Designing a nanobody against Steinernema major sperm protein

On major sperm protein from the nematode Steinernema, this nanobody covers a surface of helices and loops in which exposed hydrophobic side chains lie among charged ones. The structures and all effects on binding come from a prediction model, so they are plausible estimates, not measurements.

Target sequence: MSSRLRLNSRKSQFSSEELESSGPDGPIQEPDFKDEETWRRMEKLIPQNSLEAIDITKPVVEVGSIRLAIGKEQVELSEEAVQELYIIRNFASESSITLTFKANTVLYGLRYLIKTTSFEQKGVALRLNFGMILPSKQEQVHTVYLDLSRLPKLDNEDYHKFYLELGTDDGRLFAQRVFKLSLKDVKGIKDHESFDDVF

Starting nanobody: QVQLQESGGGLVQPGGSLRLSCAASGSISGFPIVGWYRQDPGKGRELVALIVGRSATKYAGSVKGRFTISRDNAKNTVYLEMSSLKPEDTAVYYCNAVDLSGTRFPQQFWGQGTQVTVSS

Structure prediction before any mutation:
């Protein structure tokens, strides 16, 4: 089920209290996967169909896509390039990020972070804890909804930089995507007026 | 970081049995996945069987019911009991241990292989 982040004031815009997805708010303490007793306990929780999906010849997590929808723009974010977006602020109010992935092994402590730097503000904008992920032949799809129109205004020609990270808190990084967002304020446009209304 | 040594291969007639052993140079109890793979001449390596943890097992469809994988962590050894052997089971068999601490790919450790030949 999709998670939602609401952006408010600077401090409260990234509060996890408005976003209910799973697990604890903070970092996940990883079990020691090299510890035999830990694996003994976890193997009891692995269904046979999950065992059948294990493939050690593939990446631990296969990321299918990370797609950003903001305004009328829909962009698949690539590992190789930083996407730069220029969006009129009012059009960023209904934004989403859709993540698809599958695991080829049993994986514990998986989480998705959306980090941002803006106007010297640091922090995690969203944390989605997946916890234990069982291997599967089918991709999982997760959509996070954001109101990016509420990002703080920045000095002239500055941008918000977002780091989207799928990984674990012990330092395993399975995917990272980066995009830059410049929000343009348009004088005179109100909530009930749009560019379509002008024409 | 671990060395694996296979043994127990050889020539056997169709319908026969073999037990392969894989001795590790160190503790295998810290490796959550261990297994056996095989390779025909001119082909890639294919899964035969693996264990997750102590007893959760997966088998290739072609060997299910005929082969049994096991591990003995006290002896640092992985076994493959093969029965009802067929000519198509002829291959080099490789032992494998997997460390899941890698960033994107499971870190894999392989033995040198042992030949199994099923021929009349």

Numbering runs sequentially along each chain, not by an antibody scheme. Of the nanobody's three binding loops, CDR1 starts near target E36 and W39, CDR2 lies along the stretch from target W39 to I54, and CDR3 covers target I56 to V60 and T105. Every swap is made in the nanobody, on the best design so far.

What happens with L100Y, which replaces a CDR3 leucine resting against target T105?

Prediction: The swap is expected to destabilize the complex, and L100 stays. The nanobody cannot be placed reliably, so there are no new contacts to interpret. The larger, more polar ring may fit poorly where leucine sat.

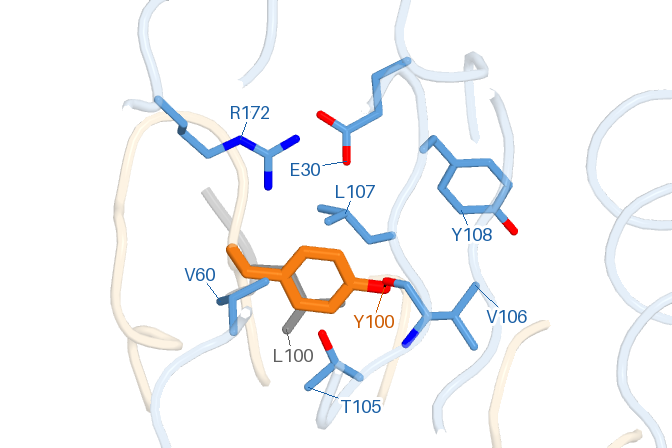
L100Y near target T105, V106 and R172, with the old side chain gray, the new one orange and target residues blue. The close-ups each come from a single predicted structure, whose polar contacts are dashed; some don't hold up in repeat predictions, and the text doesn't count them.

How does the design respond to P106G, at a CDR3 proline that contacts target I56 and V60?

Prediction: The modelled complex is destabilized, so proline is kept. No dependable binding position emerges. Glycine removes a nonpolar ring and loosens the backbone, and either change could matter beside these hydrophobic residues.

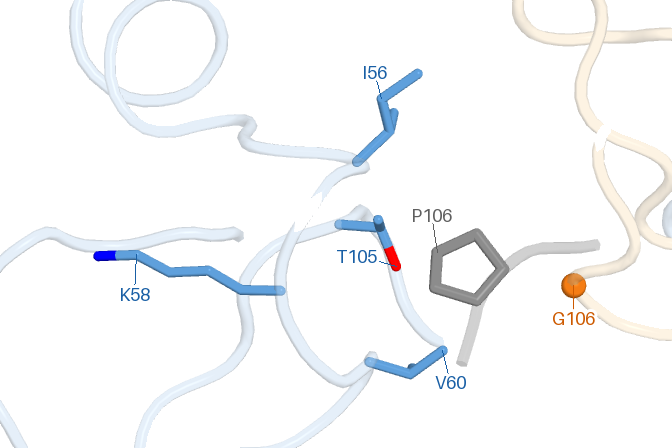
P106G laid onto the earlier pose, beside target I56, K58, V60 and T105.

What about T57R with G102D? In CDR2, T57 has a backbone hydrogen bond to target Q48, while G102 in CDR3 only grazes target R172.

Prediction: Together they are predicted to destabilize the complex, and neither is kept. R57 merely brushes target Q48 and L51, without the hydrogen bond, and D102 forms no salt bridge with target R172. Nanobody V52 also loses contact with target W39. The new charges seem to gain nothing that offsets these losses.

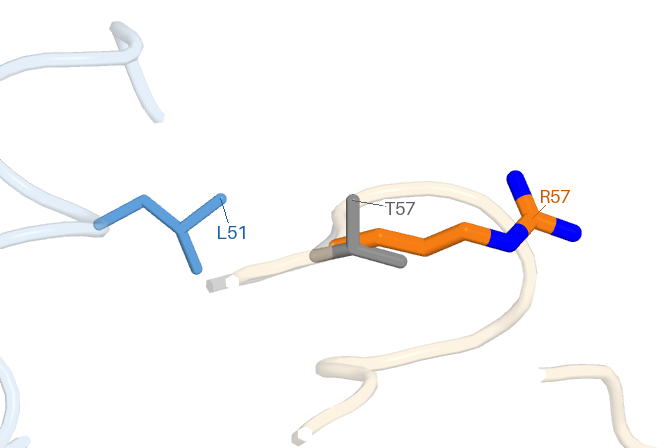
T57R beside target L51.

Does T103G matter, given that this CDR3 threonine hardly reaches target F174?

Prediction: This swap is computed to stabilize the complex and is carried forward. G103 only skims target V60, R172 and F174, while nanobody K58 gains contact with target L51. The local contacts explain little, but removing a beta-branched side chain may let the loop settle more comfortably.

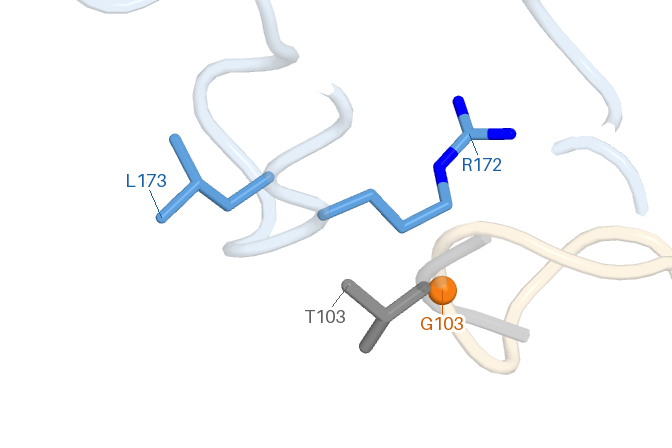
T103G beside target R172 and L173.

What follows from D99K, S101P and F105R, all in CDR3? D99 has no consistent target partner, S101 grazes target R172, and F105 lies against target K58 and P59.

Prediction: The complex is strongly destabilized in the model, and all three are dropped. The nanobody has no reliable placement. Added positive charge near target K58 and R172, a constrained backbone and the missing aromatic ring are all possible causes that this design cannot separate.

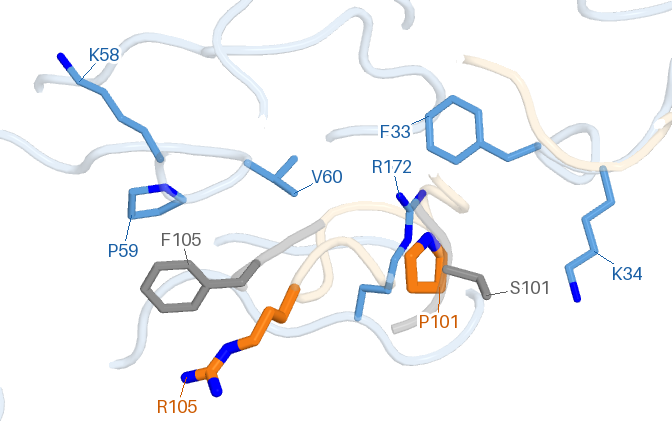
F105R and S101P laid onto the earlier pose, near target K58, P59 and R172.

How do S55Y and K58Y fare in CDR2? S55 hydrogen bonds to target E43 through backbone and side chain. K58 rests on target L51 and E52 and bonds to the backbone of target E52 and I54.

Prediction: The pair is expected to stabilize the complex, and both join the best design so far. Y55 keeps the backbone bond, lies against target W39, R40 and E43, and hydrogen bonds to target E36. Y58 covers target L51 and E52 without lysine's hydrogen bonds. Broad rings against the helices may outweigh the lost bonds, though neither swap can be credited alone.

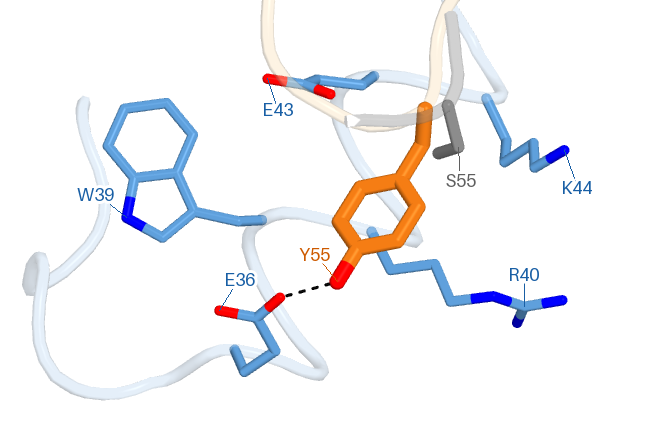
S55Y near target E36, W39, R40 and E43, with the old binder laid onto the new pose.

What if S29L in CDR1 accompanies F105R and P106L in CDR3? S29 now has no steady partner, F105 touches target P59, and P106 sits against target I56, P59 and V60.

Prediction: These swaps are predicted to destabilize the complex greatly and are discarded. The nanobody shifts, bringing its L29 and P32 against target W39. R105 only grazes target R172, L106 retains just target V60, and Y55 loses its bond to target E36. Losing the fit around target P59 is a plausible cause, but the shift makes individual effects hard to assign.

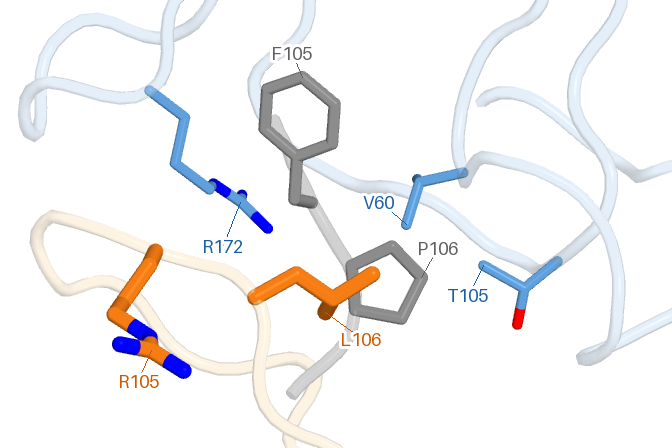
P106L and F105R near target V60, T105 and R172, with the old binder laid onto the new pose.

What do G103T and R104I do in CDR3? G103 skims target V60, R172 and F174. R104 forms a salt bridge with target E79, pairs backbones with target V60, and both rests on target F174 and bonds to its backbone.

Prediction: They destabilize the computed complex, so neither stays. I104 preserves the backbone pairing and the contact with target F174, but cannot make arginine's polar bonds. T103 makes only light contact, and Y55 loses its bond to target E36. Both the missing arginine and the restored threonine may contribute.

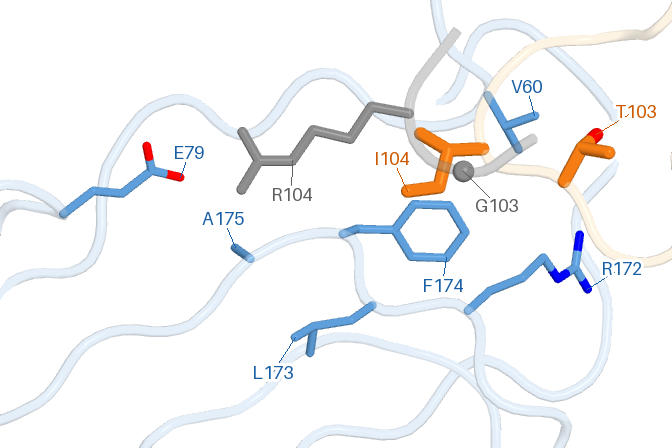
R104I and G103T near target V60, E79, R172 and F174.

What comes of P32R in CDR1 with G53L and Y55S in CDR2? P32 has no steady contact, G53 grazes target E43, and Y55 engages target E36, W39, R40 and E43.

Prediction: The combination is predicted to stabilize the complex and becomes the best design so far. R32 forms a salt bridge with target E30 and leans on target F33. L53 nestles against target W39, E43 and V106, while S55 again bonds to target E43 through backbone and side chain. Nanobody L50 and V52 gain contact with target I54, and R54 bonds to the backbone of target F33. A new charge pair and fuller hydrophobic packing probably more than replace the tyrosine.

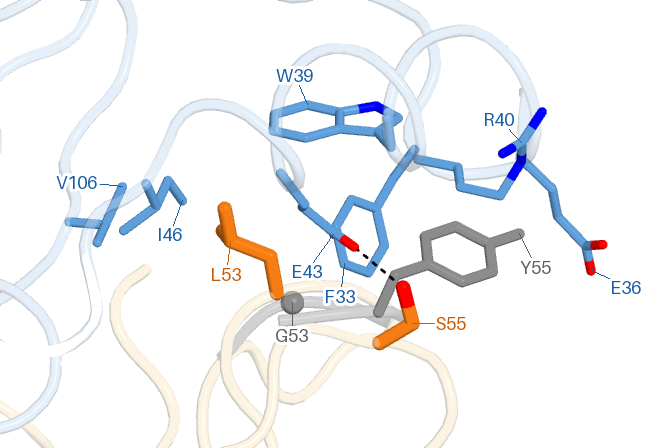
Y55S and G53L near target W39, E43 and V106.

How is G103Y received, where the CDR3 glycine lightly touches target V60, R172 and F174?

Prediction: Modelled stability is essentially unchanged, and glycine stays. Y103 lies against target R172, so there appears to be room for a ring, although the added contact brings no clear benefit.

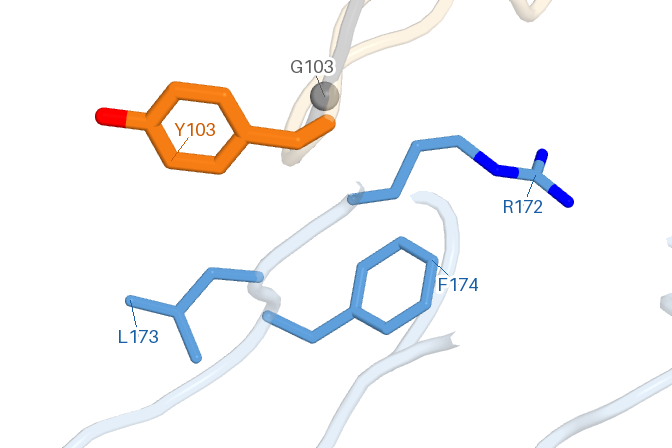
G103Y beside target R172, L173 and F174.

And A56S, at a CDR2 alanine that touches target E43 and makes a backbone hydrogen bond to it?

Prediction: The complex is expected to be about as stable as before, so alanine remains. S56 keeps the backbone bond and trades packing for another hydrogen bond to target E43, apparently an even exchange.

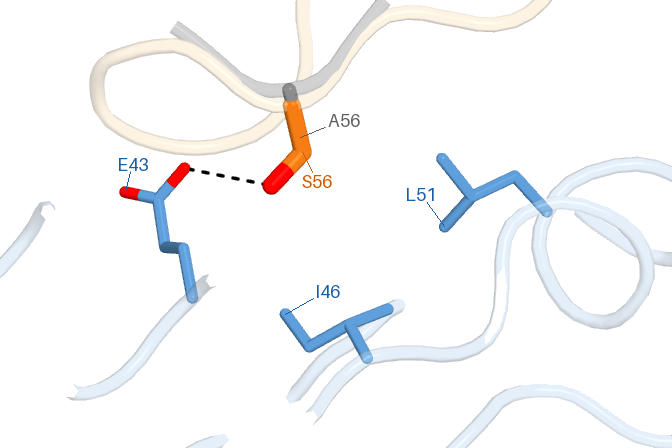
A56S beside target E43, I46 and L51.

What does G103S do at the CDR3 position bordering target V60, R172 and F174?

Prediction: It neither stabilizes nor destabilizes the modelled complex appreciably, and is not adopted. S103 just brushes target R172 and F174. Nanobody F105 gains contact with target K58 as P106 loses target P59, changes that may cancel.

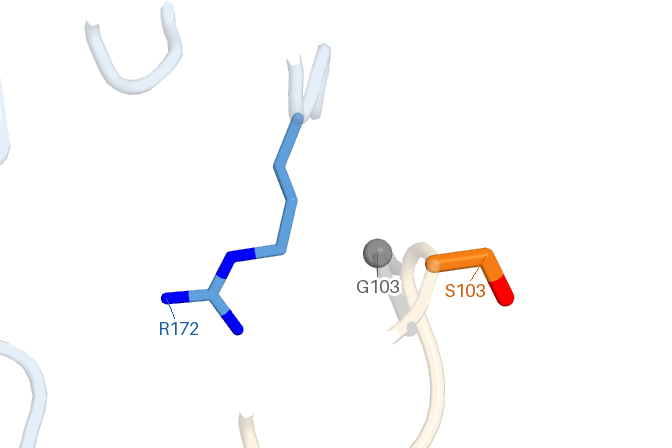
G103S beside target R172.

What is the effect of R32P with Y58N? In CDR1, R32 pairs with target E30 and touches target F33, and in CDR2, Y58 covers target L51 and E52.

Prediction: A destabilized complex is expected, and both swaps are set aside. P32 still touches target F33 but loses the salt bridge. N58 keeps tyrosine's partners and adds a hydrogen bond to target Q48. Elsewhere, nanobody L53 leaves target V106 and A56 loses its bond to target E43. The lost charge pair is a likely contributor, though it is not tested alone.

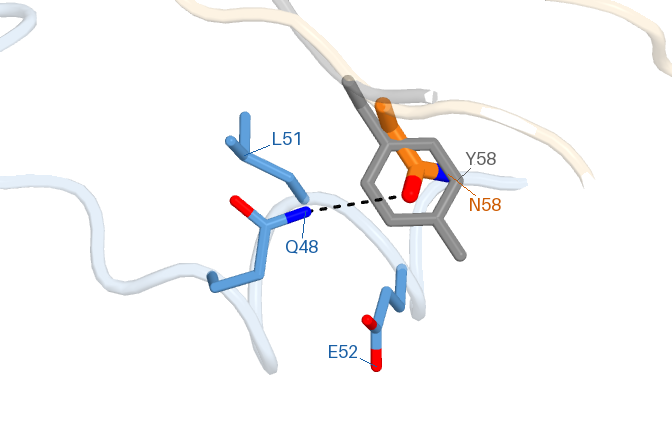
Y58N beside target Q48, L51 and E52.

How does R32L in CDR1 combine with V52L and L53F in CDR2? R32 engages target E30 and F33, V52 sits among target L51, I54 and V106, and L53 meets target W39, E43 and V106.

Prediction: The three are computed to destabilize the complex severely, and none is kept. L32 touches target Y108 in place of its former partners. L52 contacts target E43 and L51 but no longer target I54 or V106, and F53 scarcely reaches target E43. The larger CDR2 side chains may fit the hydrophobic patch poorly, compounding the loss of the salt bridge.

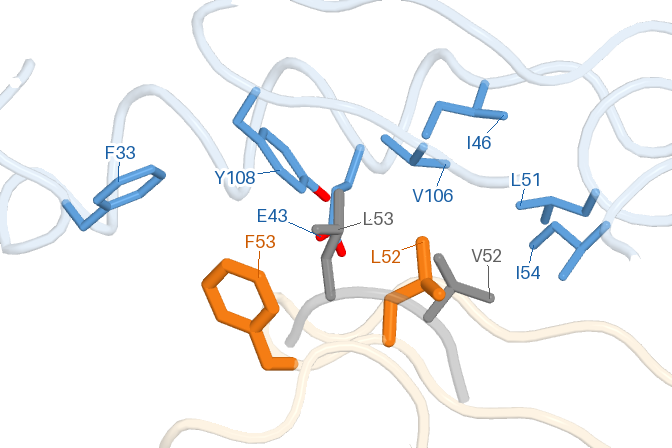
V52L and L53F near target E43, L51, I54 and V106.

What about V52T alone, at the CDR2 valine set against target L51, I54 and V106?

Prediction: This swap sharply destabilizes the modelled complex, so valine stays. No trustworthy pose is found. Threonine has nearly valine's shape but carries a hydroxyl in place of a methyl, which suggests that burying a polar group among these nonpolar residues is costly.

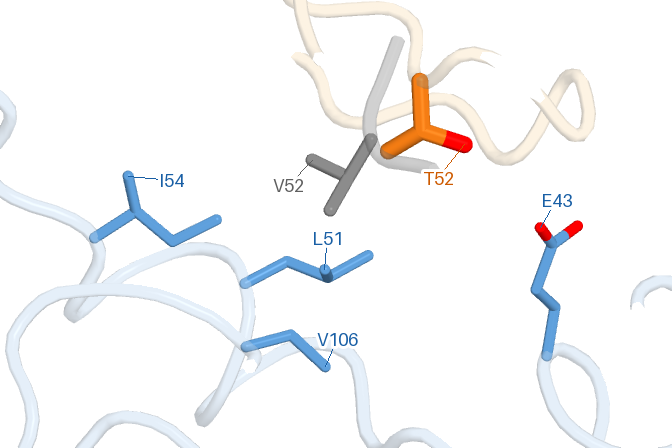
V52T laid onto the earlier pose, near target L51, I54 and V106.

Where do R54G and Y58F lead in CDR2? R54 lies along target F33, E36 and W39, forms a salt bridge with that glutamate, and bonds to the backbone of target F33. Its own backbone bonds to target E43. Y58 rests on target L51 and E52.

Prediction: The pair is predicted to destabilize the complex and is dropped. G54 retains only the backbone bond to target E43, and nanobody A56 loses its bond to that residue. Since F58 keeps tyrosine's contacts, removing the arginine is the likelier cause.

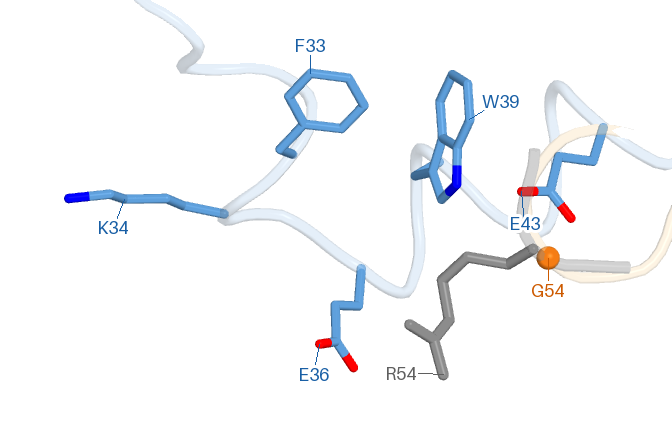
R54G near target F33, E36, W39 and E43.

What results from R32Y in CDR1 with G103N and R104M in CDR3? R32 engages target E30 and F33, G103 skims the surface around target R172, and R104 holds target V60, E79 and F174.

Prediction: In the model these swaps destabilize the complex, and they are not retained. Y32 touches target I28 instead, and N103 makes only glancing contacts. M104 keeps the backbone pairing with target V60 and still lies on target F174, but no longer bonds to it. The salt bridges to target E30 and E79 are both gone, which plausibly accounts for the decline.

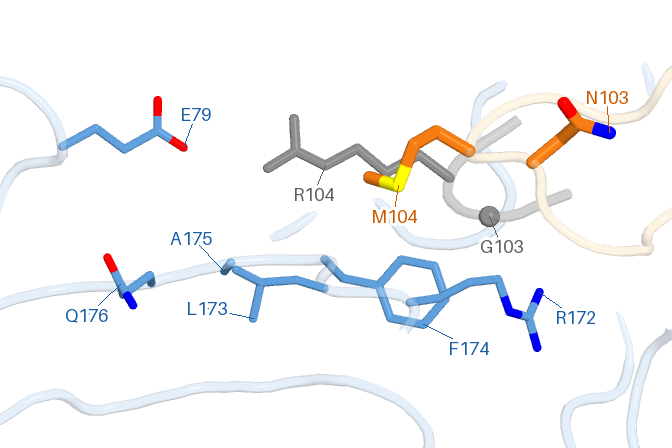
R104M and G103N near target E79, R172 and F174.

The best design overall carries P32R, G53L, K58Y and T103G, with position 55 back to its original serine. Its complex is predicted to be far more stable than the starting one, and its interface is modelled with confidence.

Final nanobody: QVQLQESGGGLVQPGGSLRLSCAASGSISGFRIVGWYRQDPGKGRELVALIVLRSATYYAGSVKGRFTISRDNAKNTVYLEMSSLKPEDTAVYYCNAVDLSGGRFPQQFWGQGTQVTVSS

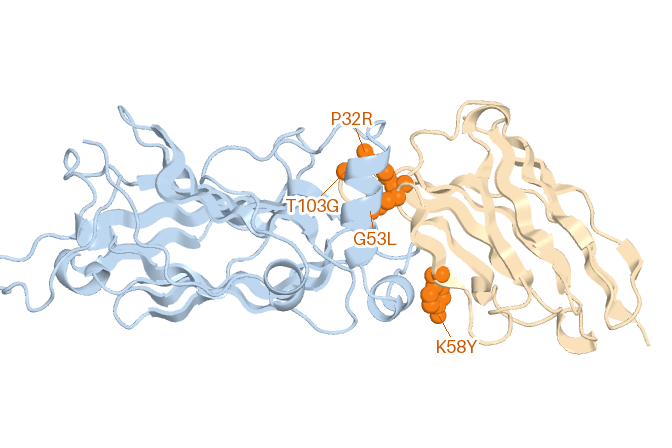
The whole final complex, with the target pale blue, the nanobody pale orange and the side chains that differ from the start as orange spheres.

The predictions favor a binder with a closely fitted hydrophobic center and arginines reaching the surrounding glutamates. In CDR2, that means a compact nonpolar V52 against target L51, I54 and V106, leucine at 53 against target W39 and V106, and probably an aromatic ring at 58 over target L51 and E52. Backbone hydrogen bonds from nanobody positions 54 to 57 hold target E43 and Q48. Nanobody R32, R54 and R104 pair with target E30, E36 and E79 respectively, although support for these arginines, and for L53 and Y58, comes from combined swaps.

In CDR3, the predictions favor L100 on target T105, with F105 and the rigid P106 covering the target loop from I56 to V60. Nanobody position 103 accepts glycine, serine or tyrosine but does less well with threonine, and position 56 accepts alanine or serine. The changes to avoid are a polar group at 52, tyrosine at 100, glycine at 106, and combinations that enlarge 52 and 53, put arginine at 105 or remove the salt bridges.